User: A phenylalanine follows two prolines in a loop of the target, a class III aminotransferase from Alphaproteobacteria. How does this minibinder meet that site?

Target sequence: MACAVAHENLVIIEREHLVEKAGQSGAILHRALASIIGDHPLVGEIRGIGLLAGIELVRDRQSRSAYPLEMGLCSHIANAVLMKGVIIRPTGNSLVICPPFIITEAEIDRIVSALAQGLDEVYAQIQKG

Starting binder: PSSEEVLAEIAFLQAYAQTLLASEDLTEEDREIAQKIHEAMKKIFEENFKGDSEDARMAKVLLDDLAEMVEFYKKNPNAKYEEFIRHH

Predicted structure:
């Protein structure tokens, strides 16, 4: 693998511990996302790949149809979340989270709470318009 | 490998590089390793993502985020992670 050069200076045991840590922290993150925002009207599929989480945004949860990209929904949500001190990245109709290995449960809760609040705020704006 | 497997590897490298750069005891060697990780991620991306896909877009986000973080700590070698967040 191309990353092997960076990891050749690391003990194989350390890499295995980091993979395990990513699995443990990732499971906590995914559970928190599923529990807190999994039923949100704007949220479709939530993908978990280790510490990486992708959150699909939808107009309708049943059909999984999306708002037009021109609306900038993901960017509006990312900005609302940023105002709460948390960086989440928009791409297309998805939001992306990939925290460092040292993330704590408290920090995970803070990220997911900020995301839930941002989703609620933007959804309320959509409902008024 | 599948696009999801490639994305998983890029995400692992991203998390590792972020962990090094967020360390309280960040060294010049750690910054150099993080830069090498970013270069490896770029190579993996270029070799495995030829078109536009959700996985490619997510991978590109990770590449761009690390590039920004690497540049920030290159210019601010004694900065704390909180300063990086506020810089954003």
């Amino acid at each position: 693998m191309a990353c092997a050069v960076a990891h050749e200076n690391l003990v194989i045991i350390e890499r295995e511990h980091l993979v395990e840590k990513a699995g443990q922290s990732g499971a906590i993150l995914h559970r928190a996302l599923a529990s807190i925002i999994g039923d949100h009207p704007l949220v479709g599929e939530i993908r978990g790949i280790g510490l990486l989480a992708g959150i699909e945004l939808v107009r309708d949860r049943q059909s999984r149809s999306a708002y037009p990209l021109e609306m900038g929904l993901c960017s509006h949500i990312a900005n609302a979340v940023l105002m709460k001190g948390v960086i989440i990245r928009p791409t297309g109709n998805s939001l992306v989270i990939c925290p460092p290995f040292i993330i704590t449960e408290a920090e995970i809760d803070r990220i997911v709470s900020a995301l839930a609040q941002g989703l609620d705020e933007v959804y309320a704006q959509i409902q008024k318009g | 490998p599948s696009s999801e497997e490639v994305l998983a590897e890029i995400a692992f490298l991203q998390a590792y590089a972020q962990t090094l750069l967020a360390s309280e005891d960040l060294t010049e060697e750690d910054r150099e390793i993080a830069q090498k990780i970013h270069e490896a991620m770029k190579k993996i991306f270029e070799e495995n993502f030829k078109g536009d896909s959700e996985d490619a877009r997510m991978a590109k986000v990770l590449l761009d985020d690390l590039a920004e973080m690497v540049e920030f700590y290159k210019k601010n070698p004694n900065a704390k992670y909180e300063e990086f967040i506020r810089h954003h």

Model: All structures and outcomes here come from a model and remain unverified by measurement. The binder's first helix runs along that loop, which includes target Phe101, while its third helix crosses strands bearing target Arg47, Leu52 and Arg89. Each trial is compared with the baseline, the best design so far.

User: The first trial changes binder arginine 57 to serine and histidine 88 to asparagine. Arg57 grazes target Thr91; His88 rests on target Ile87 and hydrogen-bonds to Arg89. Does this strengthen or weaken the complex?

Model: Neither, as predicted, so the baseline stays. Ser57 still grazes the threonine, and Asn88 keeps the isoleucine contact without the hydrogen bond, which seems dispensable here.

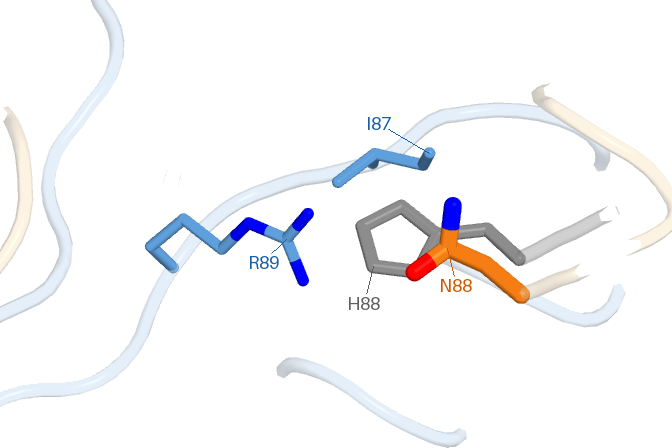
Histidine 88 to asparagine beside target Ile87 and Arg89, with the old side chain gray, the new one orange and target residues blue. Dashes in these pictures mark polar contacts in a single prediction; the text goes by what most predictions agree on, which may be fewer bonds.

User: Next, binder leucine 7 to valine, phenylalanine 12 to glutamine and leucine 13 to alanine. Leu7 touches target Ile49 and Leu52, Phe12 nestles among target Arg15, Leu18, Val19 and Phe101, and Leu13 meets target Cys3. What is the net effect?

Model: A large predicted loss, with no reliable placement of the binder. Each mutation removes hydrophobic surface, a plausible shared cause.

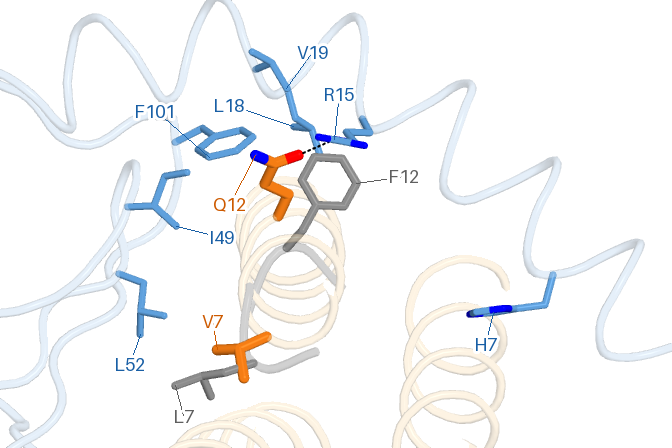
Phenylalanine 12 to glutamine and leucine 7 to valine, near target Leu18, Ile49, Leu52 and Phe101.

User: Binder Glu9 forms a salt bridge with target Arg15, Leu62 lies against target Leu52 and Cys98, and Ile85 touches target Ile87. Would glutamate 9 to isoleucine, leucine 62 to glutamate and isoleucine 85 to serine improve things?

Model: Probably not; it looks far worse, and the model finds no convincing arrangement. Burying a charge at 62 could be costly, though the other mutations also remove interface side chains.

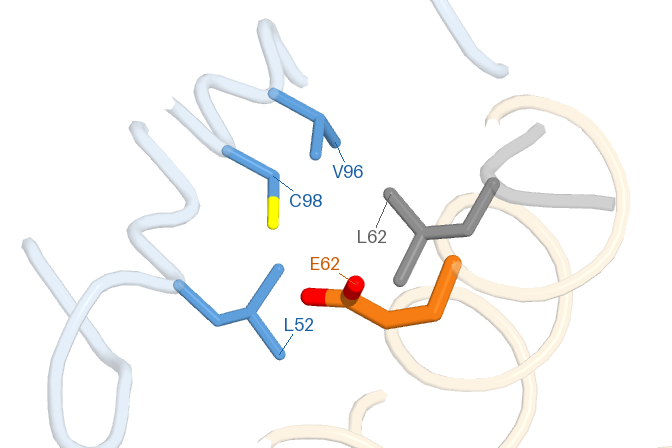
Leucine 62 to glutamate, with target Leu52, Val96 and Cys98.

User: Quick check on binder glutamate 9 to alanine, alanine 40 to serine and valine 61 to serine. Glu9 pairs with target Arg15, Ala40 has no stable contact, and Val61 sits against target Arg89 and Thr91. Gain, loss or wash?

Model: A large computed loss, again without a dependable pose. Giving up both a charge pair and the valine's packing may be too much.

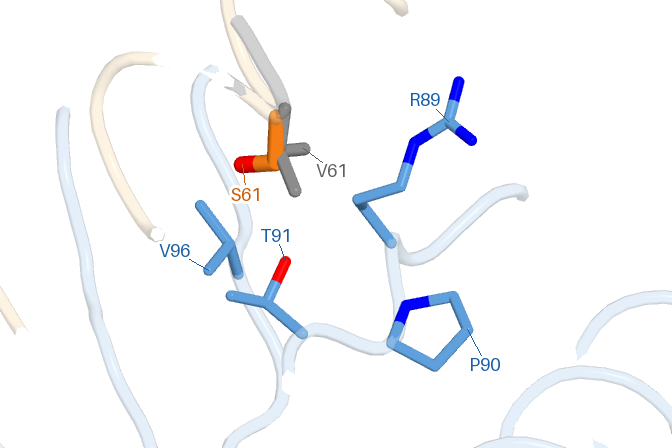
Valine 61 to serine, with target Arg89, Pro90, Thr91 and Val96.

User: Now binder alanine 15 to serine, isoleucine 33 to lysine and histidine 88 to glutamine. Ala15 touches target Phe101, Ile33 has no lasting contact, and His88 meets target Ile87 and Arg89. Stronger or weaker?

Model: Stronger, by prediction, and all three mutations enter the baseline. Ser15 hydrogen-bonds to the backbone of target Pro99 and fits against Pro100 and Phe101. Gln88 retains the histidine's contacts and adds target Leu82. Lys33 makes no steady contact, and binder Tyr16 loses target Leu10. A small hydroxyl plausibly suits the loop's exposed backbone, but its contribution is not isolated.

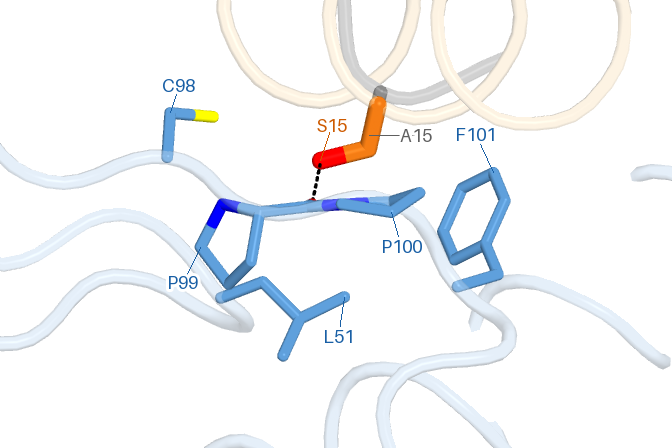
Alanine 15 to serine beside the target loop from Cys98 to Phe101.

User: What is the net effect of binder glutamate 9 to phenylalanine and phenylalanine 12 to aspartate? Glu9 pairs with target Arg15, and Phe12 fills the patch around target Leu18 and Val19.

Model: A predicted loss. Phe9 trades the salt bridge for target Ala6 and Asn9, while Asp12 touches only target Phe101. A short, charged side chain probably covers this greasy patch poorly.

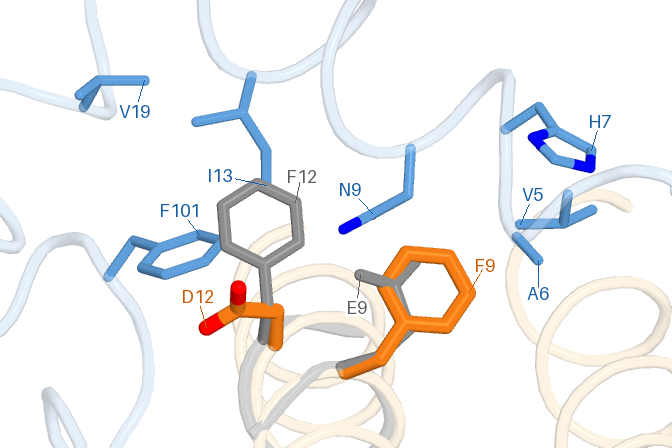
Phenylalanine 12 to aspartate and glutamate 9 to phenylalanine, with target Ala6, Asn9, Val19 and Phe101.

User: Would binder phenylalanine 12 to isoleucine and glutamine 88 to tryptophan help? Phe12 spans target Arg15, Leu18, Val19 and Phe101; Gln88 touches target Leu82 and Ile87 and hydrogen-bonds to Arg89.

Model: Probably not; it looks worse. Ile12 holds only Leu18 and Val19. Trp88 leans on Ile87 and Arg89, without the hydrogen bond or Leu82. Poorer fit at either position could be responsible.

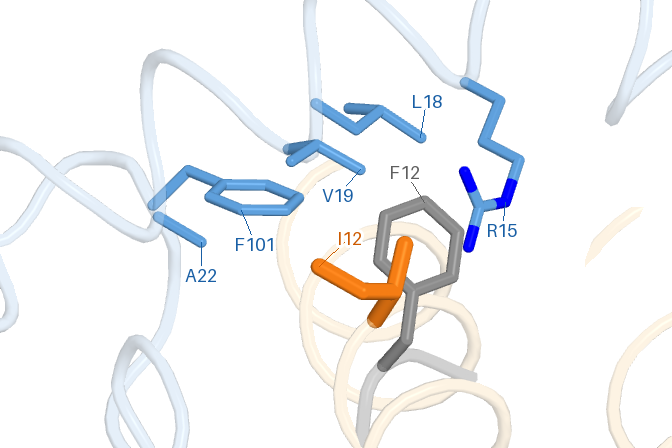
Phenylalanine 12 to isoleucine, with target Arg15, Leu18, Val19 and Phe101.

User: Binder Ala8 skims target Ile49, and Glu9 bridges to target Arg15. Alanine 8 to valine with glutamate 9 to tyrosine: gain, loss or wash?

Model: Loss, says the model. Val8 reaches Ile49, but binder Leu7 lets go of it. Tyr9 merely brushes target Ala6 and Leu10, so the salt bridge apparently goes uncompensated.

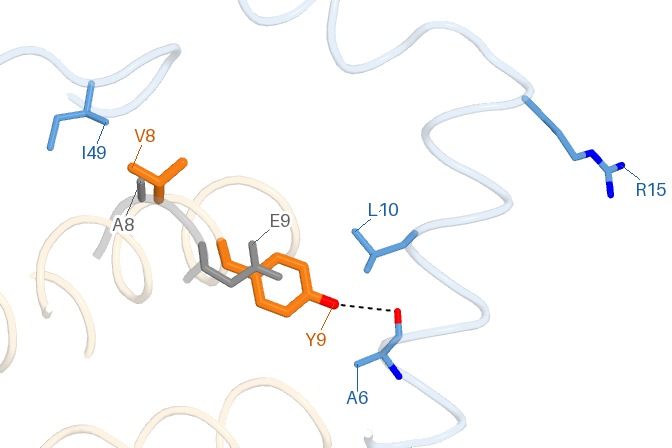
Glutamate 9 to tyrosine and alanine 8 to valine, with target Ala6, Leu10, Arg15 and Ile49.

User: Do binder threonine 27 to serine and lysine 36 to glutamate strengthen or weaken the complex? Neither original residue consistently touches the target.

Model: Predicted binding is about the same, and the baseline stands. The replacements also stay out of contact, which likely explains why even a charge reversal is tolerated.

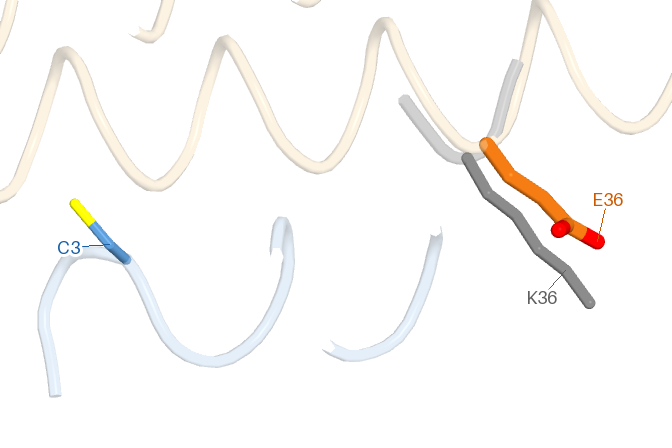
Lysine 36 to glutamate, with target Cys3.

User: Consider binder leucine 7 to glutamine, serine 15 to proline and glutamine 18 to leucine. Leu7 covers target Ile49 and Leu52; Ser15 and Gln18 hydrogen-bond to the backbone of target Pro99 and Cys98, respectively. Net effect?

Model: A net loss in modelled binding. Pro15 and Leu18 nestle against the target loop, but neither side chain can donate a hydrogen bond. Gln7 hardly reaches its partners, and binder Glu4 loses target Arg47 and Ile49. The extra nonpolar contact seems insufficient compensation, and proline may strain the helix.

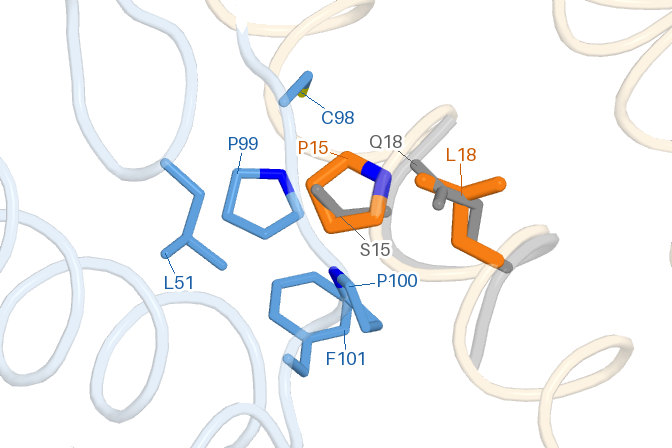
Serine 15 to proline and glutamine 18 to leucine, with target Leu51 and Cys98 through Phe101.

User: Would binder tyrosine 16 to phenylalanine, threonine 19 to tryptophan and leucine 62 to isoleucine make it better? Tyr16 touches target Phe101, Thr19 hydrogen-bonds to that residue's backbone and touches target Ile102, and Leu62 meets target Leu52 and Cys98.

Model: Probably not; the prediction is much worse. Phe16 rests on target Leu18 instead, Trp19 finds no stable partner, and Ile62 keeps only Leu52. Binder Glu4 also loses its salt bridge. Together, the mutations appear to loosen the hold on the loop.

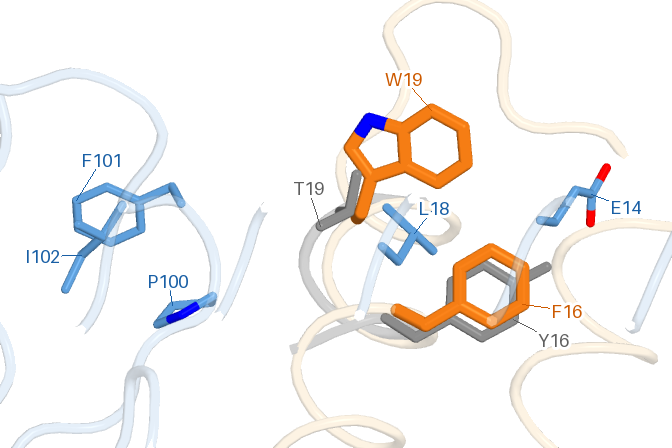
Tyrosine 16 to phenylalanine and threonine 19 to tryptophan, with target Leu18, Phe101 and Ile102.

User: Binder Glu4 pairs with target Arg47 and touches Ile49, while binder Ala11 sits on target Leu52. Glutamate 4 to lysine with alanine 11 to phenylalanine: gain, loss or wash?

Model: A large predicted loss. Lys4 disengages, and Phe11 presses on target Ile49, Gly50 and Leu52. The binder shifts, breaking its Ser15 hydrogen bond. The ring may act as a wedge, and the arginine may repel the lysine.

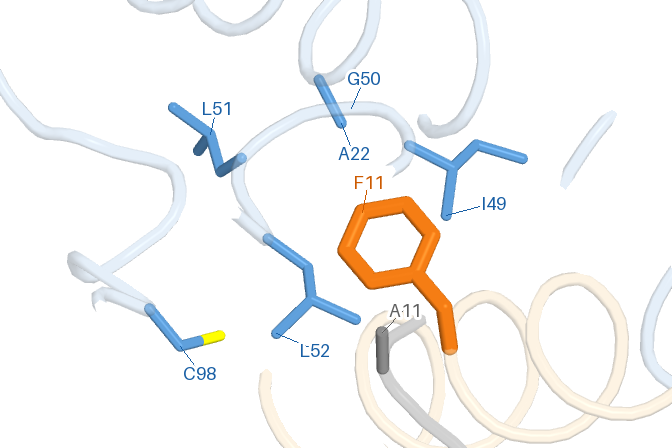
Alanine 11 to phenylalanine, with target Ile49 through Leu52.

User: Binder Asp55 also pairs with target Arg47, and Gln88 meets target Leu82, Ile87 and Arg89. Do aspartate 55 to phenylalanine and glutamine 88 to phenylalanine strengthen or weaken binding?

Model: They are expected to weaken it. Phe55 has no steady partner, and Phe88 only skims Ile87. Binder Glu4 releases Arg47 too, so the rings seem to cost polar contacts while adding little packing.

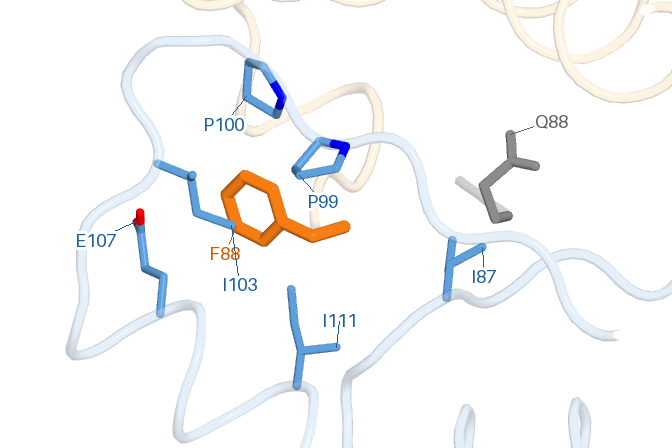
Glutamine 88 to phenylalanine, with target Ile87, Pro99 and Pro100, and the earlier binder superimposed on the new pose.

User: What is the net effect of binder phenylalanine 12 to tyrosine and leucine 62 to lysine? Phe12 occupies the patch around target Leu18, and Leu62 covers target Leu52 and Cys98.

Model: A severe computed loss, with no trustworthy pose. As with glutamate earlier, a charge at 62 is suspect, though the tyrosine's hydroxyl could also be unwelcome.

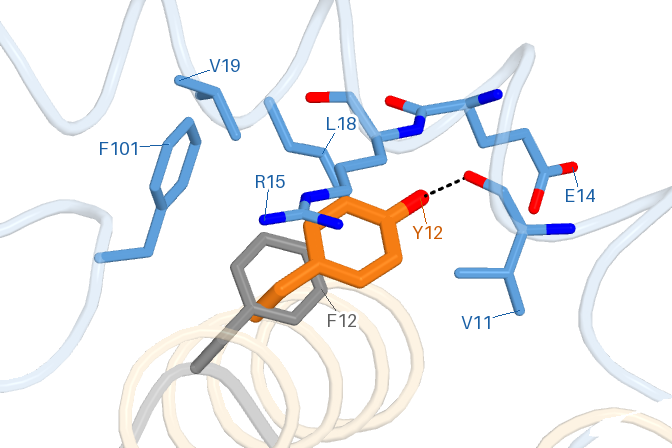
Phenylalanine 12 to tyrosine, with target Arg15, Leu18, Val19 and Phe101.

User: Would binder phenylalanine 12 to leucine and arginine 57 to glutamine be better? Phe12 contacts target Arg15, Leu18, Val19 and Phe101, and Arg57 grazes target Thr91.

Model: Probably not; it looks unchanged, so neither is kept. Leu12 loses Phe101 but, unlike isoleucine, retains Arg15 along with Leu18 and Val19. Gln57 brushes target Thr91 and Gly92. Hydrophobic shape seems to matter more at 12 than aromaticity.

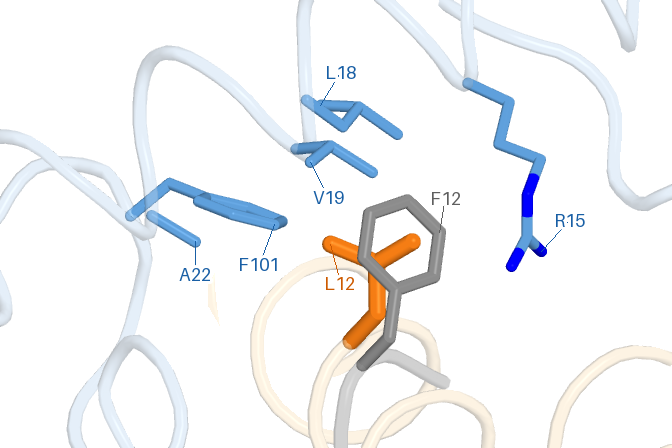
Phenylalanine 12 to leucine, with target Arg15, Leu18, Val19 and Phe101.

User: Take binder alanine 11 to glutamate, phenylalanine 12 to isoleucine and valine 61 to threonine. Ala11 touches target Leu52, Phe12 the patch around target Leu18, and Val61 target Arg89, Thr91 and Val96. Gain, loss or wash?

Model: A large loss in the model. Glu11 leaves Leu52 and hydrogen-bonds to the backbone of target Leu51. Ile12 again keeps only Leu18 and Val19, and Thr61 loses Thr91. The binder's Glu4 salt bridge and Ser15 hydrogen bond vanish, suggesting a poorly seated helix.

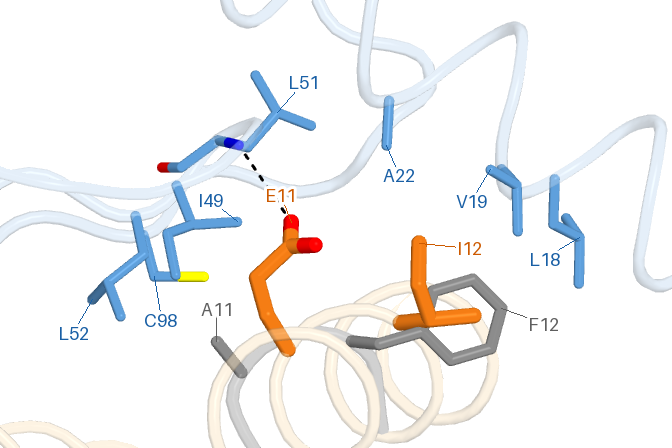
Phenylalanine 12 to isoleucine and alanine 11 to glutamate, with target Leu18, Val19, Leu51 and Leu52.

User: How about binder alanine 11 to methionine, aspartate 55 to serine and glutamine 88 to serine? The originals meet target Leu52, Arg47 and the region around Ile87, respectively. Stronger or weaker?

Model: Much weaker by prediction, with no credible docking. Crowding at 11 would fit the other enlargements there, but those also came with additional mutations, and here a salt-bridge partner disappears too.

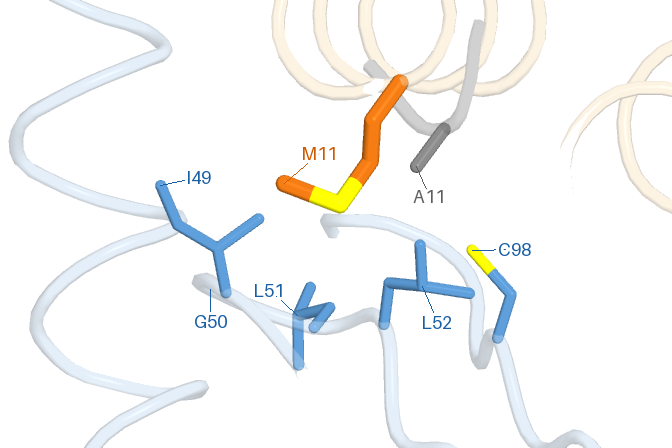
Alanine 11 to methionine, with target Ile49 through Leu52 and Cys98.

User: Binder Gln14 lies against target Cys98, while binder Leu66 has no persistent contact. What is the net effect of glutamine 14 to serine and leucine 66 to isoleucine?

Model: A predicted gain, and both join the baseline. Ser14 only grazes Cys98, Ile66 stays out of contact, and binder Gln18 gains packing against target Pro99. A smaller residue at 14 might let the loop settle closer, but the contacts do not clearly explain the gain.

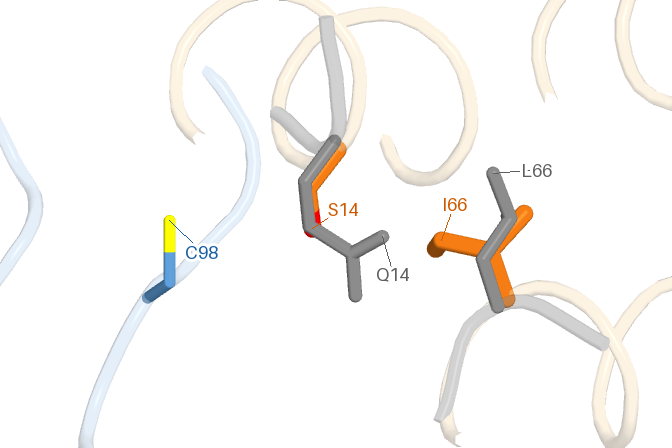
Glutamine 14 to serine and leucine 66 to isoleucine, with target Cys98.

User: Which design comes out best, and what does this target want?

Model: The best carries glutamine 14 to serine, alanine 15 to serine, isoleucine 33 to lysine, leucine 66 to isoleucine and histidine 88 to glutamine. It is predicted to be far better than the start, with a confidently modelled interface.

Final binder: PSSEEVLAEIAFLSSYAQTLLASEDLTEEDREKAQKIHEAMKKIFEENFKGDSEDARMAKVLLDDIAEMVEFYKKNPNAKYEEFIRHQ

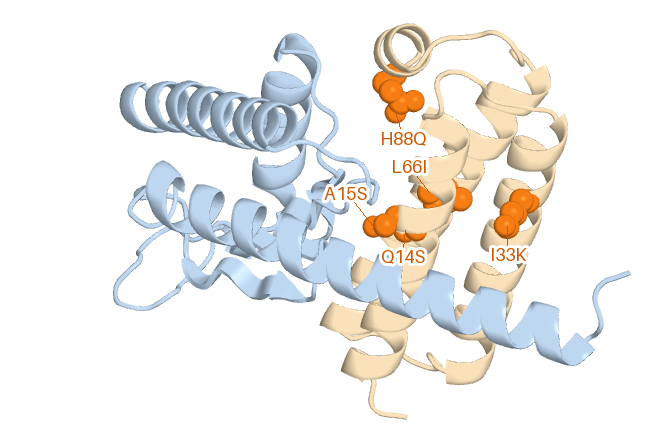
The final complex, with the target pale blue, the binder pale orange and side chains that differ from the start as orange spheres.

The predictions favor hydrophobic cover ringed by polar contacts, though combined mutations make individual credit uncertain. Binder Leu7, Met58 and Leu62 gather around target Leu52, alongside a small Ala11, with Val61 on the neighboring strands. Binder position 12 suits phenylalanine or leucine against target Leu18 and Val19.

Along the target loop from Cys98 to Phe101, the favored design offers the backbone hydrogen-bond partners from binder Ser15, Gln18 and Thr19. Its acids face the target's arginines: Glu4 and Asp55 at Arg47, Glu9 at Arg15, and Asp65 and Glu68 at Arg89. Binder Ile85 and Gln88 cover target Ile87.

The predictions argue against bulk at binder position 11, polar side chains at 12, charge at 62, large aromatic replacements at 19 or 88, and giving up the acids at 4, 9 or 55.